# Shaping a nanobody against a Roseimicrobium HPt domain

The target is an HPt (histidine phosphotransfer) domain-containing protein from Roseimicrobium, and the sequence here may be just one domain of it. The binding site is mostly helical, mixing hydrophobic side chains with polar and charged ones.

Target: MSATQPAVVDEDQFLQCLTGETEIDQDLLLLSMTQCEEALAAMSQALHSGNDAAWLQATHRARGFCGTMGFARAAHLWNIAEFEAKTPEARSESMAVIRNTVEELRAELRARGYEIPDTCISPS

Starting nanobody: QVQLVESGGGLVQPGGSLRLSCVASGFDFIFAMQNWFRQAPGKEREFVAGVIEFDDRIYYADSVKGRFTVSRDDAKNTVYLQMNSLKPEDTGVYYCKRFGGPDRSALWGQGTQVTVSS

Structure prediction before any mutation:
Amino acid sequence: MSATQPAVVDEDQFLQCLTGETEIDQDLLLLSMTQCEEALAAMSQALHSGNDAAWLQATHRARGFCGTMGFARAAHLWNIAEFEAKTPEARSESMAVIRNTVEELRAELRARGYEIPDTCISPS
Amino acid sequence: QVQLVESGGGLVQPGGSLRLSCVASGFDFIFAMQNWFRQAPGKEREFVAGVIEFDDRIYYADSVKGRFTVSRDDAKNTVYLQMNSLKPEDTGVYYCKRFGGPDRSALWGQGTQVTVSS
């Protein structure tokens, strides 16, 4: 199998997640981007603390969520982060690639007319 | 195998109540979303209410807010739709839809008929 990358969004799976109610779908997609950003933050914390279990938990959760929402490219990259990124260097590289893909997803959702801020996680 | 089974439909008078159940089996996911849809004769399916199982967020269509309530029993893998103050406009087949899983495909139940008539 080649290293061909999935589309950013699996159209059929993505549309199946939508309710058809504009306000609800807007909130759902904002929540889903928040989940992606929270996963990256958890992965960063796990990497810096050397906590392998926390890394696996965060990547596993993100892969599952993205697969459900039809975020196919992100799900693929989180699969690699979960099962193939074993060293701190590989994990750091996987995070950088996933960050870029989350930005592609943000742009895709914006292009579809959804209001997605530059940062969905609220600062505390 | 993964299955969704709706129950609780029936014939009621306007102002009456019904409680629908959707029981899921064979479901093996970290995240799931479950929505209720309904379809009146000659109309397209429309969203009624939904719950995101990993986040306590519950959504309602405007037409049912204040009259319908979603609840869950996680031990029984069941989601309920309590329908109060029913109107003839609520008549239709009610479907539960659940998605999230290894195949990522949505799963629909076979539907349960709700008829609100004098």

Every structure and binding outcome here is a computational prediction, not a measurement. Residues are numbered sequentially along each chain, not by an antibody scheme. Each variant is made from, and compared with, the best design so far.

## 1. What does G100W do in CDR3?

The binder's G100 only grazes target T68. With tryptophan there, predicted binding is weaker. W100 finds no steady partner, and although binder P102 reaches target G67, binder R104 loses that contact and its backbone hydrogen bond to target Q13. The bulk probably shifts the loop.

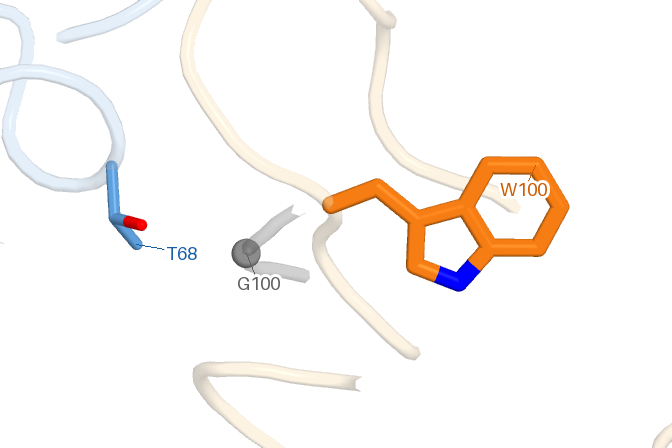
G100W near target T68, with the old side chain gray, the new one orange and target residues blue. These views use one predicted model apiece and draw its polar contacts as dashes; a bond that most other predictions lack is treated as absent in the text.

## 2. How does M33E fare in CDR1?

Binder M33 rests against target L28. Glutamate is predicted to impair binding severely, and no reliable complex emerges. Burying a charge beside a leucine is probably too costly.

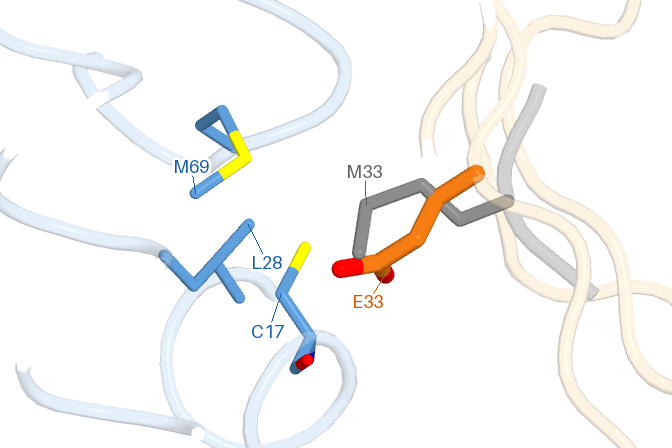
M33E with target C17, L28 and M69.

## 3. What happens with R104L?

Binder R104 forms a salt bridge with target D10, touches Q13 and G67, and hydrogen-bonds to Q13 through its backbone. Leucine leaves predicted binding about the same, so R104 stays. L104 keeps the backbone bond and the G67 contact, suggesting that the salt bridge adds little.

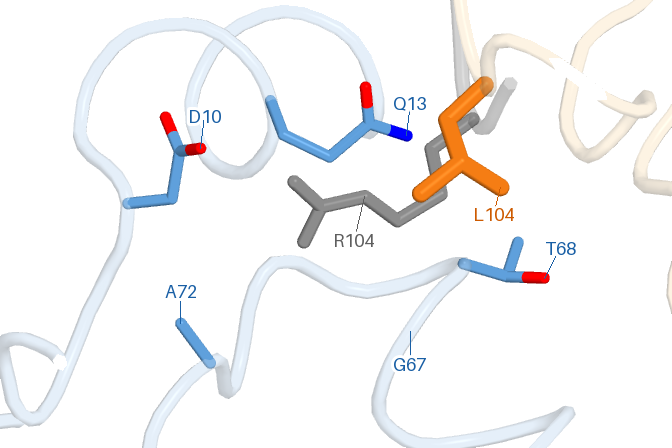
R104L with target D10, Q13 and G67.

## 4. What difference does Y59F make?

In CDR2, Y59 lies against target I24 and D27 and hydrogen-bonds to the latter. Removing its hydroxyl has no clear effect on predicted binding, and the change is not kept. F59 still meets I24, so the ring seems to matter more than the hydrogen bond.

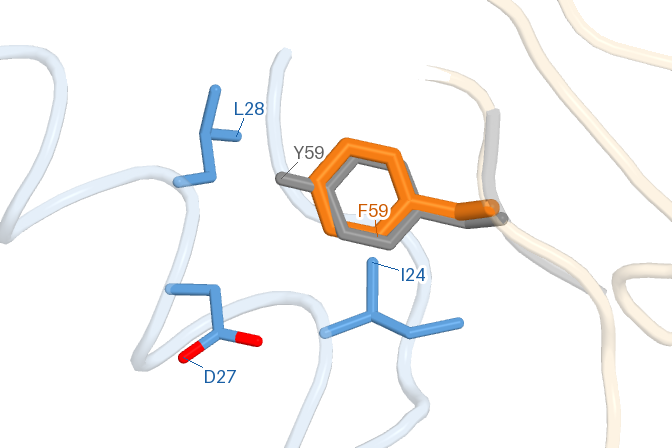
Y59F with target I24, D27 and L28.

## 5. How does R57S/R104L compare?

This variant replaces two binder arginines: R57, paired with target D27, and R104, paired with D10. The modelled interface deteriorates. S57 only brushes target L31, and binder F31 loses target F65. Since R104L alone is neutral, the small serine is the likelier cause.

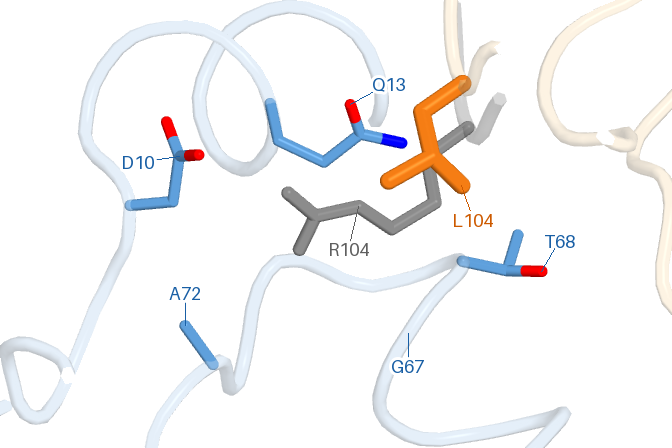
R104L with target D10, Q13 and G67.

## 6. What follows from F99Y?

Binder F99 sits against target C17 and T68. Adding a hydroxyl brings a predicted loss, with no dependable binding arrangement. There are no new contacts to interpret, but the spot may be too tight for a longer side chain.

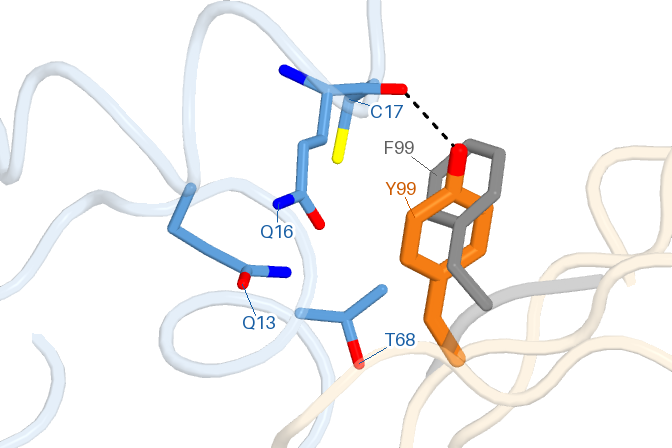
F99Y with target Q13, Q16, C17 and T68.

## 7. What is the effect of D55N?

Binder D55 leans on target L31. Predicted binding is essentially unchanged with asparagine, so aspartate remains. N55 lightly touches target L31 and Q35, while binder F31 trades target F65 for H60. The charge appears unimportant in this arrangement.

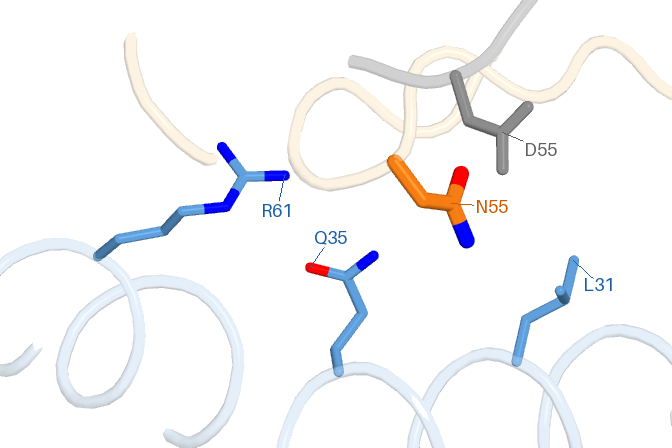
D55N with target L31, Q35 and R61.

## 8. How does R57Y play out?

Tyrosine takes the place of binder R57, the salt-bridge partner of target D27. The modelled interface improves, making this the best design so far.

Y57 lies across target L28 and L31, and a broad ring plausibly gains more from these leucines than arginine does from an exposed charge pair. Its binder neighbours adjust too: D55 leaves L31 for a salt bridge with target R61, M33 moves from L28 to T68, and F31 from F65 to H60.

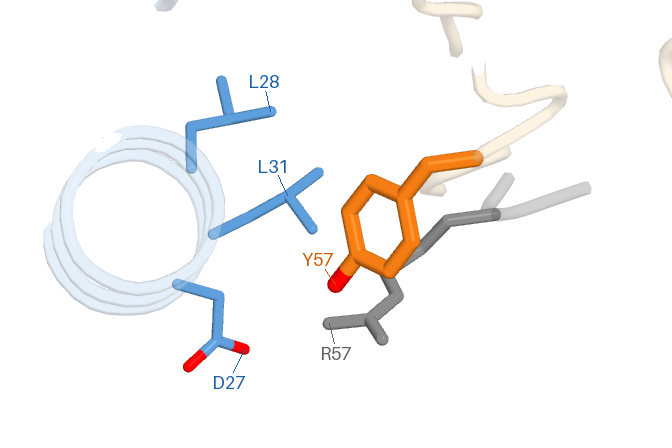
R57Y with target D27, L28 and L31.

## 9. What about S105D?

Binder S105 has no steady contact with the target. Aspartate makes little difference to predicted binding and is not adopted. D105 finds no partner either, as might be expected away from the interface.

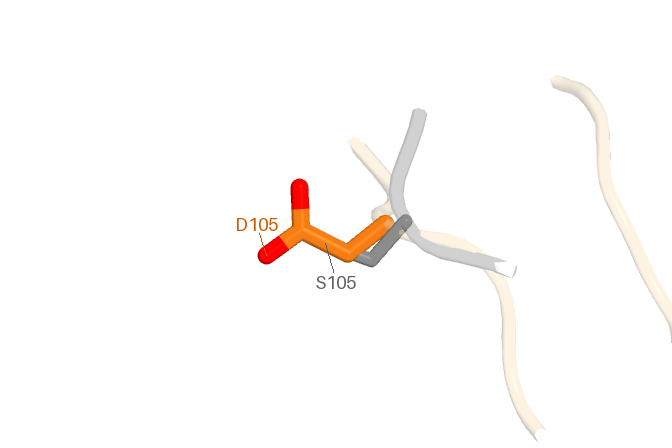
S105D, with no target residue close enough to draw.

## 10. What comes of Y57I/K97T?

Binder Y57 covers target L28 and L31, while K97 hydrogen-bonds to target Q16, including its backbone. Replacing both is expected to reduce affinity sharply, and the model settles on no convincing complex. Shorter, branched side chains may fall short of these partners, though the two effects cannot be separated.

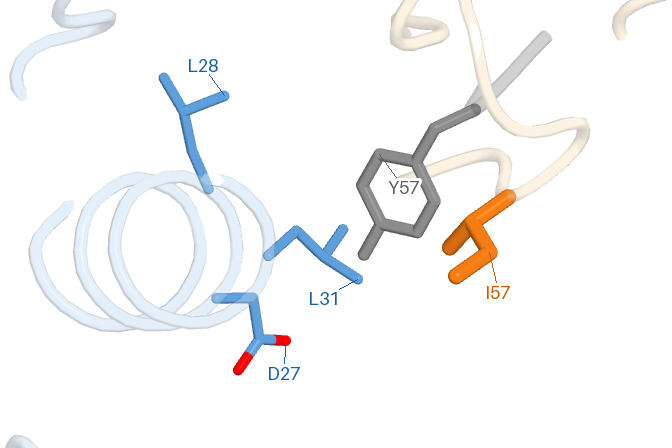
Y57I with target D27, L28 and L31.

## 11. How does F54E/Y57F perform?

Binder F54 contacts target Q35 and F65, and Y57 contacts the two leucines. Predicted binding is weaker for the pair. F57 keeps both leucines, whereas E54 swaps the ring's contacts for a salt bridge with target R61. That points toward F54E, although neither change is tried alone.

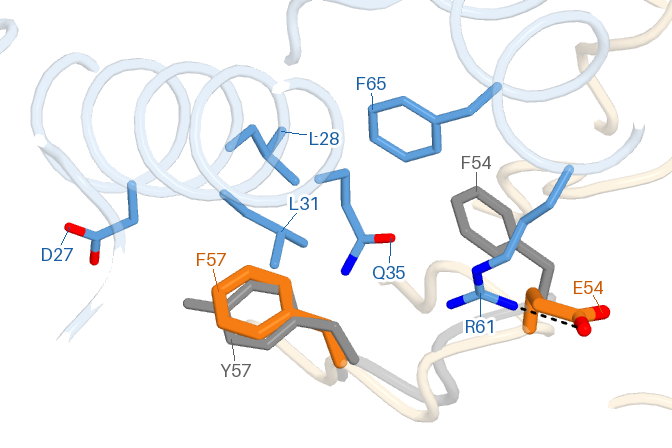
F54E/Y57F with target L28, L31, Q35, R61 and F65.

## 12. What does F99V do?

Binder F99 now touches target Q13, Q16, C17 and T68. Valine is predicted to improve binding and is carried forward.

V99 touches only Q16, but binder A106 now also rests on Q16, and R104 regains its backbone hydrogen bond to target Q13. A smaller side chain may let CDR3 settle more comfortably, which would also fit the predicted loss with tyrosine.

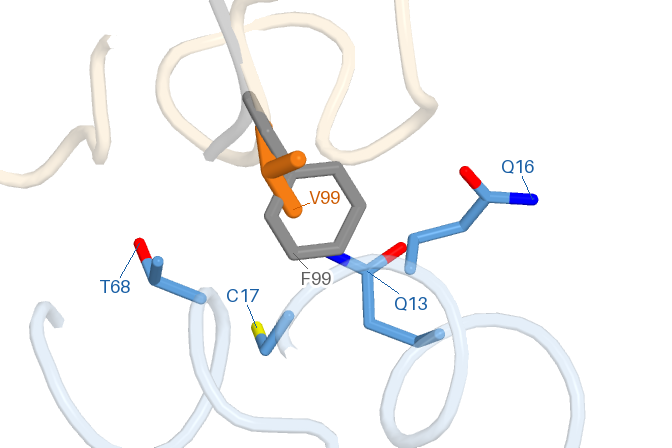
F99V with target Q13, Q16, C17 and T68.

## 13. How does F31N/K97A fare?

Binder F31 lies against target H60, R61 and G64, with a backbone hydrogen bond to T68, and K97 bonds to target Q16. The result is a large predicted loss. N31 keeps G64 and the backbone bond but gives up H60 and R61, and A97 has no steady contact. Either change could be responsible, though both variants lacking K97 do very poorly in the predictions.

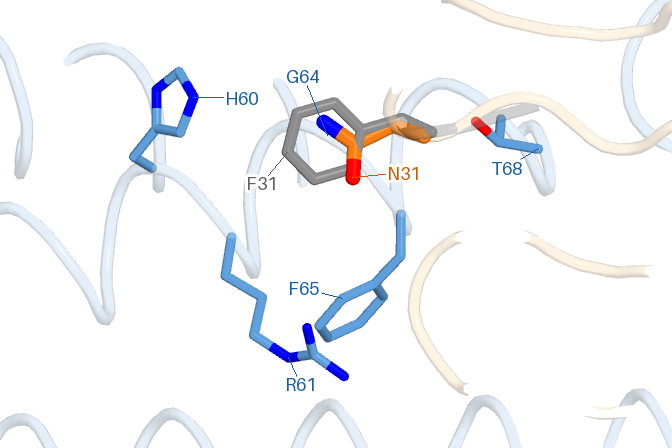
F31N with target H60, R61, G64 and T68.

## 14. What happens with M33L/Q34N?

Binder M33 now contacts target C17, while Q34 has no steady partner. Predicted binding holds about level, and neither change is kept. L33 preserves the C17 contact and N34 stays uninvolved. Unlike glutamate, leucine seems to supply the hydrophobic surface that position 33 needs.

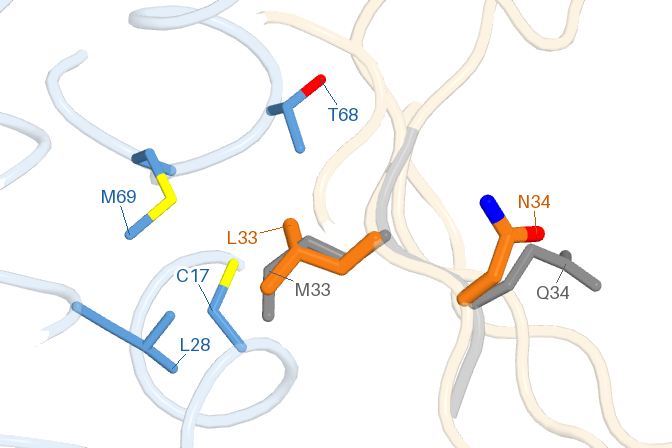
M33L/Q34N with target C17, L28, T68 and M69.

## 15. How does D55Y/V99T compare?

Binder D55 touches target L31 and pairs with R61, and V99 rests on Q16. Together the changes are predicted to impair binding. Y55 reaches target Q35 and F65 but forfeits the salt bridge. T99 still meets Q16, yet binder K97 loses its bond to that residue's side chain. Either loss may contribute.

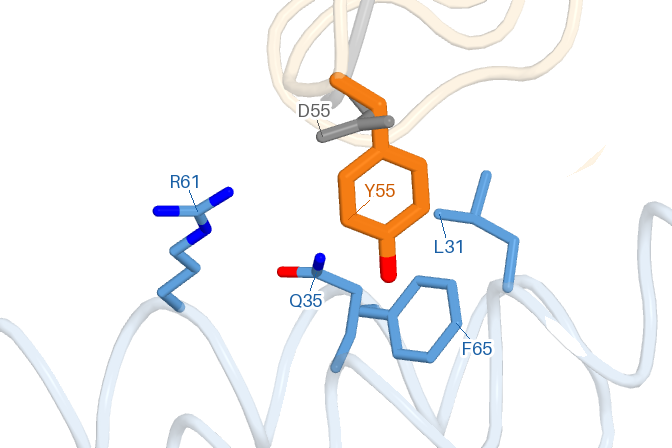
D55Y with target L31, Q35, R61 and F65.

## 16. What is the effect of I52V/F54W?

Binder I52 contacts target L28, while F54 touches F65 and hydrogen-bonds to R61 through its backbone. The pair is expected to enhance affinity, and both changes enter the best design so far.

W54 keeps those interactions, extends to target T68 and M69, and hydrogen-bonds to Q35. V52 only skims L28, which binder M33 now reaches. The indole, with its wider face and NH donor, is a plausible source of the gain, but the smaller valine may help make room.

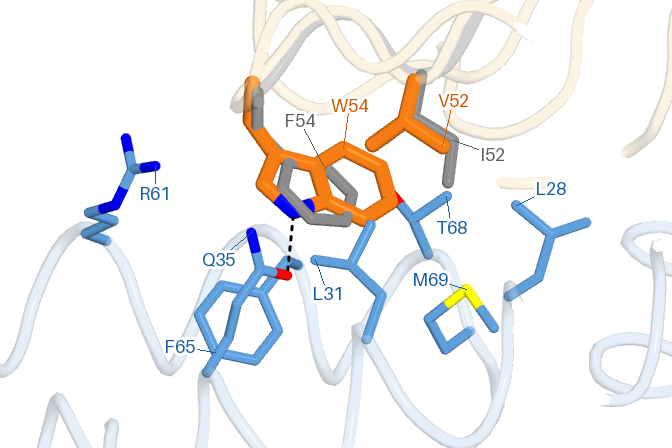
I52V/F54W with target L28, Q35, R61, F65, T68 and M69.

## 17. What difference does R104P make?

Binder R104 touches target G67 and keeps its backbone bond to Q13, but sits near the like charge of target R63. With proline, predicted binding hardly moves, so arginine stays. P104 has no steady contact; relief from repulsion may offset the loss, or the position may simply contribute little.

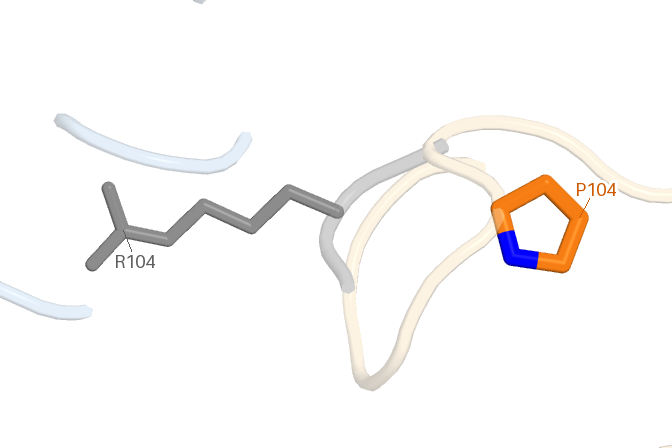
R104P, with the old binder laid onto the new pose and no target residue close enough to draw.

## 18. What follows from W54D?

Binder W54 spans target F65, T68 and M69 and hydrogen-bonds to Q35 and R61. With aspartate, the modelled interface deteriorates drastically. D54 makes only a salt bridge with R61, and binder F31 slides off H60 and R61 toward F65 and T68. As with glutamate here, a charge pair seems a poor substitute for an aromatic ring.

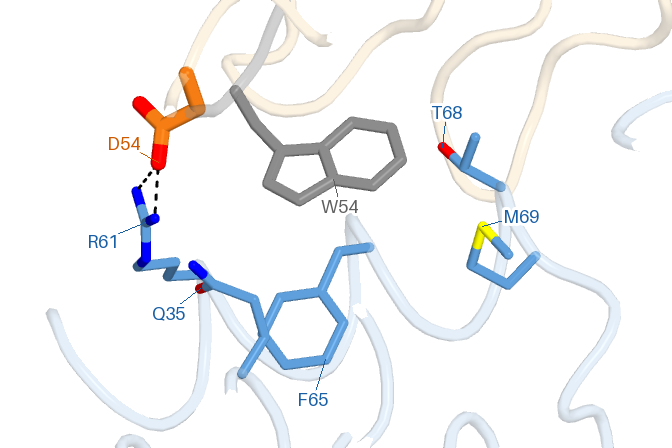
W54D with target Q35, R61, F65, T68 and M69.

## What does this target want from a binder?

The best design overall is variant 16, carrying I52V/F54W/R57Y/F99V. Its interface is modelled with confidence, and its predicted binding is far stronger than that of the starting nanobody.

Final nanobody: QVQLVESGGGLVQPGGSLRLSCVASGFDFIFAMQNWFRQAPGKEREFVAGVVEWDDYIYYADSVKGRFTVSRDDAKNTVYLQMNSLKPEDTGVYYCKRVGGPDRSALWGQGTQVTVSS

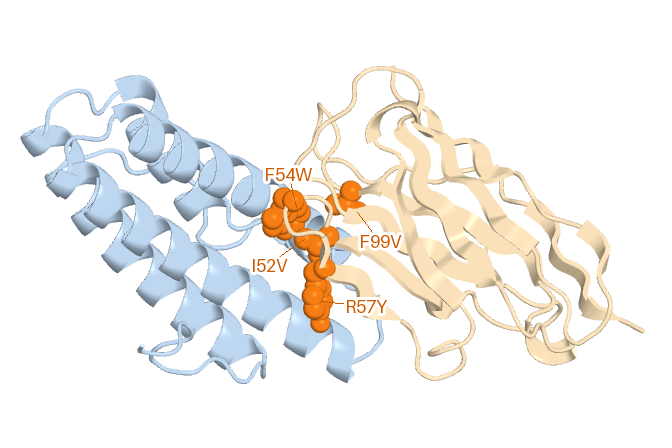
The final complex, with the target pale blue, the binder pale orange and side chains that differ from the start as orange spheres.

The predictions favor aromatic side chains over the target's hydrophobic patches. In CDR2, that means tryptophan at binder position 54, tried alongside valine at 52, against target F65, T68 and M69, and tyrosine at 57 across L28 and L31. Binder F47 and Y59 cover target I24, and position 33 suits methionine or leucine near target C17.

They also favor a compact valine at binder position 99 and keeping F31 against target H60 and R61, D55 paired with R61, and K97 bonded to Q16, though the evidence for those three comes from paired changes. Binder positions 104 and 105 look tolerant.

The choices to avoid, by these predictions, are acidic residues at binder positions 33 and 54, tyrosine at 99, tryptophan at 100 and probably a small side chain at 57. Above all, they argue against trading hydrophobic coverage for a salt bridge.